# Side-chain changes in a nanobody against a cofactor biosynthesis protein

The target, a dinitrogenase iron-molybdenum cofactor biosynthesis protein from Synergistota (possibly one domain of it): MKIAIASEGQTLESPVAERFGRCPFFLIVEEEGTLLEAISNDATKASHGAGGMAVQTIAAHGVSALIAPRLGPNATMALKASGIRAFESSGQSCKEALEDFKKGSLKEIPLN

The starting binder, a 112-residue nanobody: EVQLVESGGGLVQAGGSLRLSCVASGILISNSAMAWYRQPPGNERDWVATIIDDWIFYADSVKGRFTVSRDNAKNTLYLQMNSLEPEDTATYYCWDSRNRIWGQGTLVTVSS

This is the structural model for those sequences.
Amino acid sequence: MKIAIASEGQTLESPVAERFGRCPFFLIVEEEGTLLEAISNDATKASHGAGGMAVQTIAAHGVSALIAPRLGPNATMALKASGIRAFESSGQSCKEALEDFKKGSLKEIPLN
Amino acid sequence: EVQLVESGGGLVQAGGSLRLSCVASGILISNSAMAWYRQPPGNERDWVATIIDDWIFYADSVKGRFTVSRDNAKNTLYLQMNSLEPEDTATYYCWDSRNRIWGQGTLVTVSS
């Protein structure tokens, strides 16, 4: 299983991003906590549709779950279409968010 | 209204086994990330295990001894507890991360 985390930086010590569509990086992690890849988010340059573009980027990496701040309707729609479940986090490190995800303590974002 | 009702707790000798059940109503258990937590007497609630789809995570203290499962037809989450020790004595709670609802708890007492 792979998990994407919207991140301000390239490491698990980085904070979860403040915004999903404009976050600088996505961290791709295995469920056991191994960081596989830090991808730059090209949607940060888009004037429109950044949320949908961001989802397409992480979907191309075969993730099953996303840890992110609040999502807009375009991102929500794209996540549902891609079969990616979403979990809300803010104000903590990506490592802490991953641990909270495993504990079921992050709020799952409804996609319907 | 979402409700979670735990059962199956009781008094058991060290080395024994118990199976806890959590029956859900108002939601489909298959659509939510579900967890077991426990609260030892006089202490904080501790995470035990989480199930999300086919993904299962365990706290280190219970790994190998406890097994989470579910029966979607009965809308029921289970916790099989083997090789119980006095330190497992706690009130066990079912948690639904989507709706952020706790069950009422079921008491497990492990005697020496």
């Amino acid at each position: 299983m792979k998990i994407a985390i919207a991140s301000e930086g390239q490491t698990l010590e980085s904070p979860v991003a403040e915004r999903f569509g404009r976050c600088p990086f996505f961290l791709i992690v295995e469920e056991e906590g191994t960081l596989l890849e830090a991808i730059s988010n090209d949607a940060t340059k888009a004037s429109h549709g950044a949320g949908g573009m961001a989802v397409q980027t992480i979907a191309a990496h075969g993730v099953s779950a996303l840890i992110a701040p609040r999502l807009g309707p375009n991102a929500t729609m794209a996540l549902k279409a891609s079969g990616i479940r979403a979990f809300e986090s803010s104000g903590q490190s990506c490592k802490e968010a991953l641990e909270d995800f495993k504990k079921g303590s992050l709020k799952e974002i409804p996609l319907n | 209204e979402v409700q979670l009702v735990e059962s199956g707790g009781g008094l058991v000798q060290a080395g024994g086994s118990l199976r806890l059940s959590c029956v859900a109503s108002g939601i489909l258990i298959s659509n939510s990330a579900m967890a077991w937590y426990r609260q030892p007497p006089g202490n904080e609630r501790d995470w035990v295990a989480t199930i999300i789809d086919d993904w299962i995570f365990y706290a280190d203290s219970v790994k190998g001894r406890f097994t989470v499962s579910r029966d979607n037809a009965k809308n029921t989450l289970y916790l099989q507890m083997n090789s119980l020790e006095p330190e497992d004595t706690a009130t066990y709670y079912c948690w639904d991360s989507r709706n952020r609802i706790w069950g009422q708890g079921t008491l497990v007492t492990v005697s020496s």

The site centred on a helix end at target F101, K102 and K103, and the loop running on from G104 to E108. Nearby lay target R85 and F87, on a strand, and loop residues M1, E31 and S64. The nanobody met this surface with all three CDRs and framework residues Y37 and W47. Numbering is sequential along each chain, rather than by an antibody scheme.

All structures and binding outcomes here were predicted by a model, and none was measured. Each design was built on and compared with the baseline, the best design up to that point.

1. T50->E + R100->Q sharply reduced predicted binding. In CDR2, T50 had hydrogen-bonded to the backbone of target K102 and K103, while R100 in CDR3 had bonded to the backbone of S105 and rested on K107. The model could not place this variant reliably, so the damage could not be traced to either substitution.

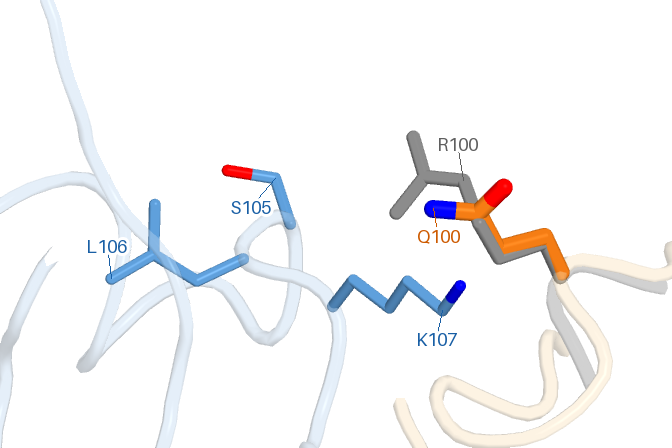
R100->Q near target S105, L106 and K107, with the variant overlaid on the earlier pose (old side chain gray, new orange, target residues blue). Only one of the repeated predictions is pictured each time, with dashes for its possible hydrogen bonds; some don't hold up in repeat predictions, and the text doesn't count them.

2. With F57->W, predicted binding was essentially unchanged. This CDR2 phenylalanine had lain against target E31, F101 and K102. Tryptophan kept the latter two contacts and hydrogen-bonded to the E31 backbone. A larger aromatic ring apparently fitted without adding much, and the baseline kept F57.

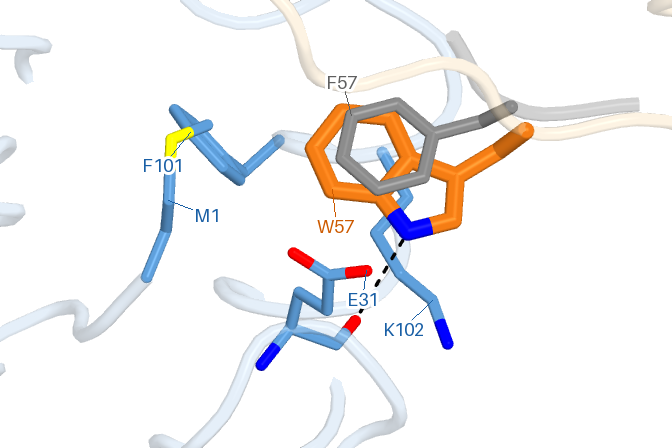
F57->W beside target M1, E31, F101 and K102.

3. I52->L + F57->K made the modelled interaction much weaker. In CDR2, leucine preserved isoleucine's contacts with target F87 and F101 and also reached M1 and R85. Lysine gave up the ring's packing for a salt bridge to target E32. That may have been a poor trade, though this pair alone could not show it.

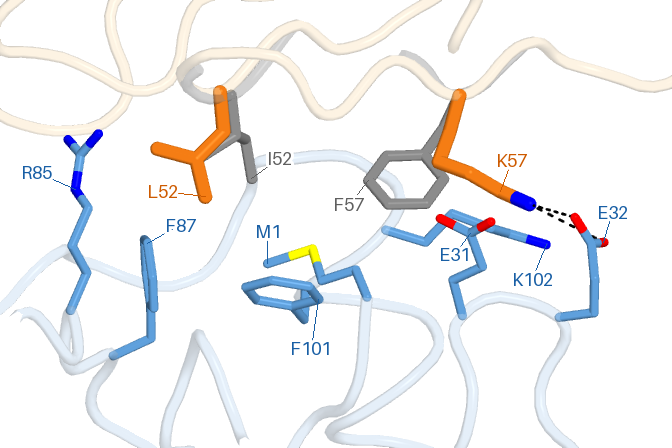
I52->L + F57->K among target M1, E31, E32, R85, F87, F101 and K102.

4. After D53->W + F57->D, the modelled interface deteriorated badly. Tryptophan spread over target M1, S64, A65 and R85, but gave up the salt bridge that D53 in CDR2 had made with R85. The short, charged D57 only grazed target K102. Either loss could have contributed.

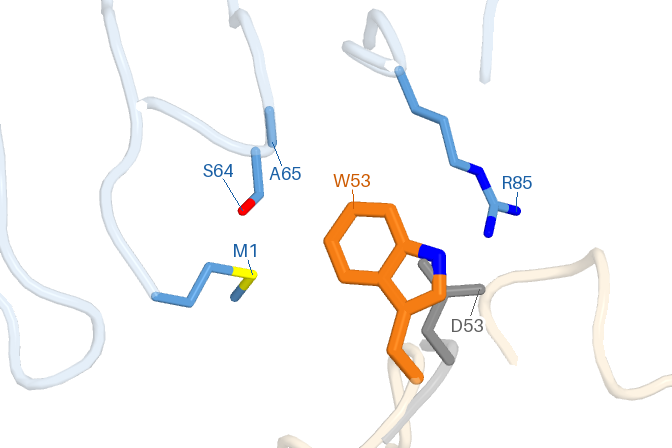
D53->W against target M1, S64, A65 and R85.

5. F57->Q on its own was predicted to weaken binding greatly. Glutamine lost the packing against target E31 and F101 and scarcely reached K102. Binder W55 picked up contacts with E31 and K102, but these did not compensate. The patch seemed to need a broad, nonpolar face at position 57.

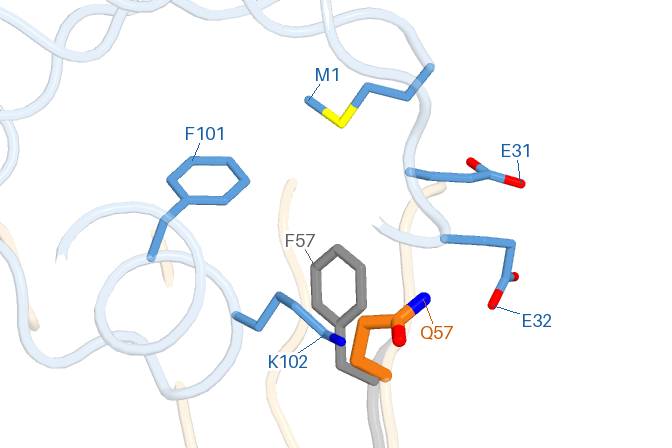
F57->Q near target M1, E31, E32, F101 and K102.

6. W55->Y + S97->A improved predicted binding and became the baseline. W55 in CDR2 had covered target M1, S64, A65 and F101, whereas tyrosine touched only M1. In CDR3, serine's contact with target G104 gave way to a backbone-to-backbone hydrogen bond between A97 and target E108. Alanine's side chain cannot form such a bond, so any effect was presumably through the seating of the loop. Neither substitution was tested alone.

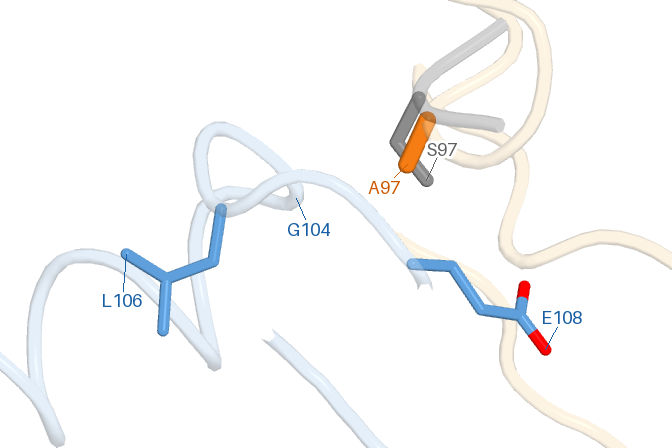
S97->A alongside target G104, L106 and E108.

7. T50->S left the nanobody less likely to bind, by the model. Serine kept the hydrogen bonds that threonine now made to the backbone of target K102, K103 and G104. However, binder I52 lost contact with target R85, and binder F57 with target F101. Threonine's extra methyl group may have helped hold CDR2 in position.

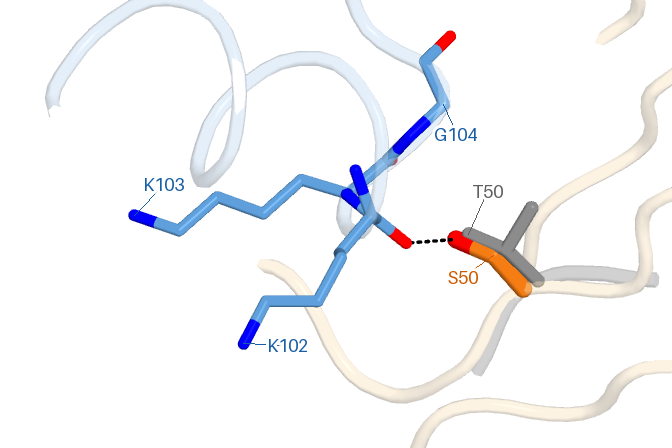
T50->S facing target K102, K103 and G104.

8. The modelled interaction got weaker with Y55->I + R100->H. Isoleucine touched target M1 and E31, and histidine lay against target K107 as arginine had. Binder R98 gained a salt bridge to target E108, but binder A33 lost its backbone hydrogen bond to that residue and I52 came away from target R85. These indirect losses may have mattered, though neither substitution could be singled out.

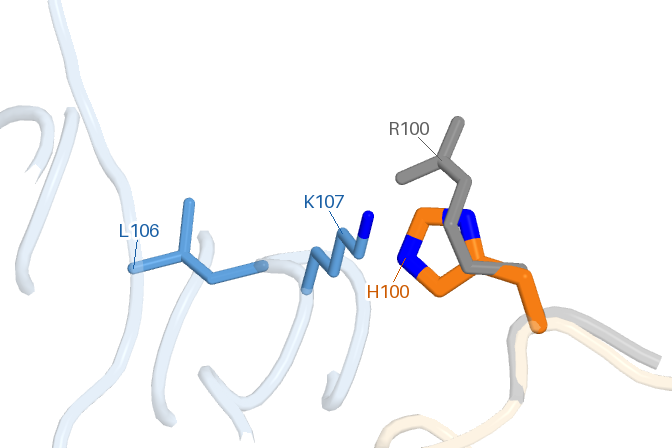
R100->H next to target L106 and K107.

9. Y55->F + R100->K reduced predicted binding. Phenylalanine reached beyond target M1 to I3, E31, S64, A65 and F101, and lysine stayed on K107. Binder R98 paired with target E108 but also approached the like-charged R85, while binder A97 lost its backbone bond to E108. Wider contact at position 55 was not enough to make a better design.

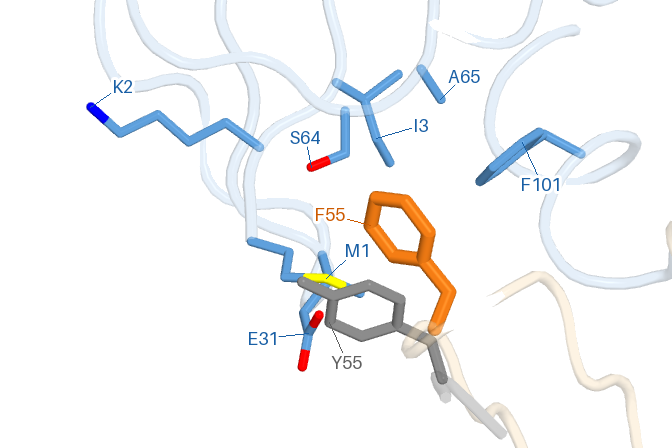
Y55->F surrounded by target M1, K2, I3, E31, S64, A65 and F101.

10. N31->D was predicted to strengthen binding, and was carried forward. This CDR1 residue made a backbone hydrogen bond to target R85 both before and after, so the contacts did not explain the gain. A negative charge near the arginine plausibly helped, even without a salt bridge.

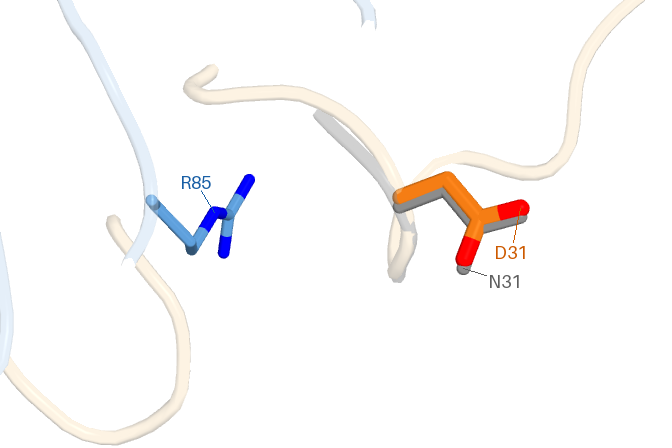
N31->D close to target R85.

11. Under F57->K, the modelled interface deteriorated severely. Lysine touched target E31 and K102 and formed a salt bridge with E32, but lost F101. Binder Y55 gained contact with target E31 and F101 without rescuing the design. This time lysine was the sole substitution, suggesting that a charge pair could not replace the ring.

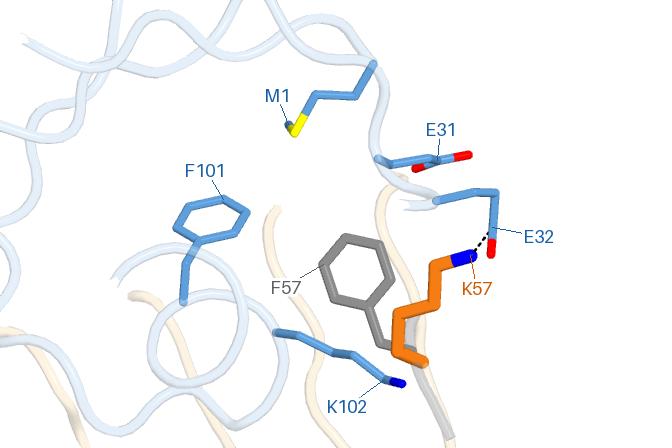
F57->K with target M1, E31, E32, F101 and K102.

12. F57->D made binding far less likely, by the model. No dependable pose emerged, so there were no new contacts to read. Aspartate removed the ring from target F101 and K102 and would probably have put a negative charge near target E31.

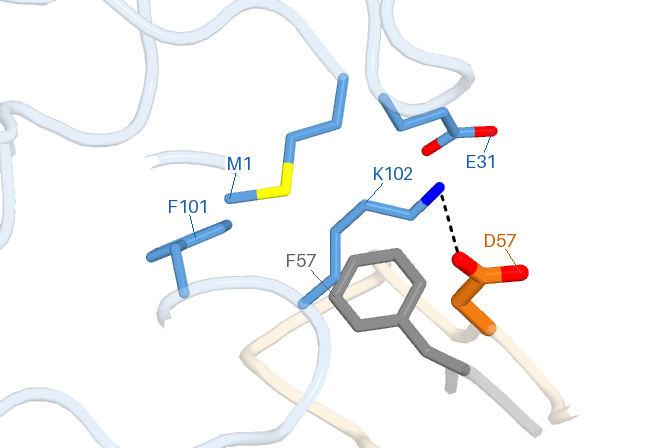
F57->D in the vicinity of target M1, E31, F101 and K102.

13. Predicted binding was reduced by S30->W + F57->Y. Position 30 in CDR1 only brushed target R85 with either side chain, and tyrosine kept phenylalanine's contacts with target E31, F101 and K102. The contacts left unexplained whether the bulky tryptophan or the added hydroxyl was responsible.

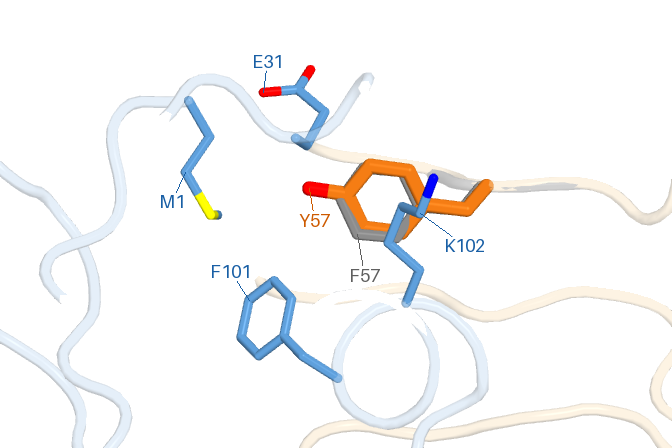
F57->Y against target M1, E31, F101 and K102.

14. With A33->M + D53->E, the modelled interface improved, giving a new baseline. A33 in CDR1 had touched target F87 and made a backbone bond to E108. Methionine lost that bond but stretched across target F87, F101 and G104, a surface suited to a flexible, nonpolar chain. E53 lost the salt bridge to target R85 and hardly touched it. Binder I52 shifted from target F101 toward M1, and of T50's hydrogen bonds only that to target K102 remained. The added packing may have outweighed the polar losses, but the two substitutions were not separated.

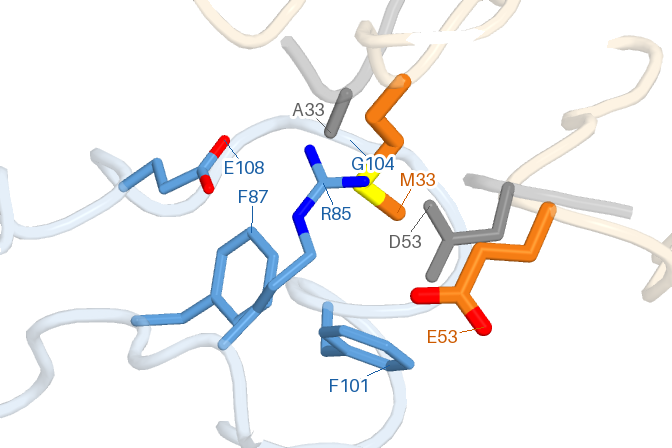
A33->M + D53->E with target R85, F87, F101, G104 and E108.

15. I52->L made no appreciable difference to predicted binding. Leucine kept target R85 and exchanged M1 and F87 for F101. Either branched hydrophobic side chain seemed to serve, and the baseline retained isoleucine.

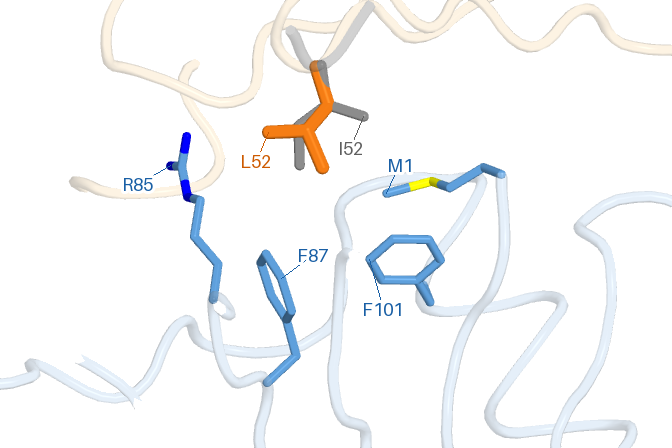
I52->L amid target M1, R85, F87 and F101.

16. I52->L + E53->D left the modelled interaction about as strong as before, and was not adopted. Leucine touched target R85, F87 and F101, and aspartate restored the salt bridge to R85, while binder R98 lost its packing against target E108. Since leucine alone had been neutral, the restored bridge appeared to bring little net benefit.

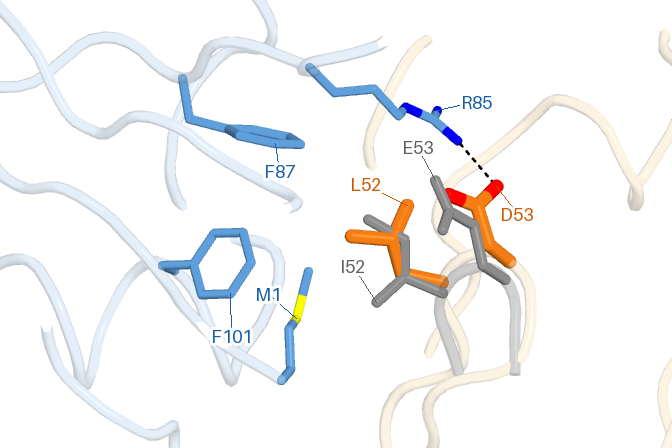
I52->L + E53->D near target M1, R85, F87 and F101.

17. M33->A + R98->L was predicted to weaken binding. Alanine recovered the backbone bond to target E108 but no longer reached F101 or G104. Leucine in CDR3 lay against target E108 and P110, removing both arginine's salt bridge to E108 and its unfavorable closeness to target R85. The lost packing, the lost charge pair or both could have caused the decline.

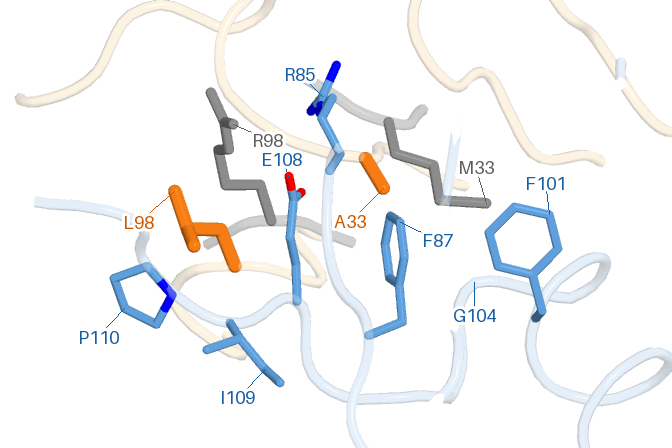
M33->A + R98->L with target R85, F87, F101, G104, E108, I109 and P110.

The best design overall was number 14, carrying N31->D + A33->M + D53->E + W55->Y + S97->A. Its predicted binding was greatly improved over the start, and its interface was modelled with confidence.

Its sequence: EVQLVESGGGLVQAGGSLRLSCVASGILISDSMMAWYRQPPGNERDWVATIIEDYIFYADSVKGRFTVSRDNAKNTLYLQMNSLEPEDTATYYCWDARNRIWGQGTLVTVSS

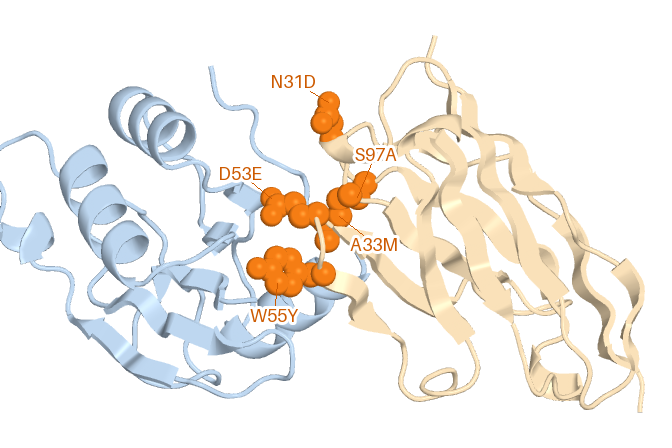
The whole final complex, with the target pale blue, the binder pale orange and side chains that differ from the start as orange spheres.

For this target, the predictions favor nonpolar cover over F87, F101 and M1. The clearest requirement was an aromatic ring at binder position 57, against target F101 and K102, with phenylalanine or tryptophan both serving. Isoleucine or leucine suited position 52. Methionine at 33, tyrosine at 55 and alanine at 97 belonged to the best design, though each arrived with a partner substitution.

The predicted interface also relied on polar groups along the target backbone from K102 to S105, supplied by binder Y37, T50, W95 and R100, with W47 lying against target K102 and K103. Threonine was preferred to serine at 50. Near target R85, the model favored aspartate at binder 31 and accepted either acidic residue at 53, while binder R98 paired with target E108.

Above all, the predictions argue against lysine, glutamine or aspartate at binder position 57, even when a salt bridge is on offer. They also suggest caution in replacing R98 or R100, since every design that did so fared worse, although always alongside another substitution.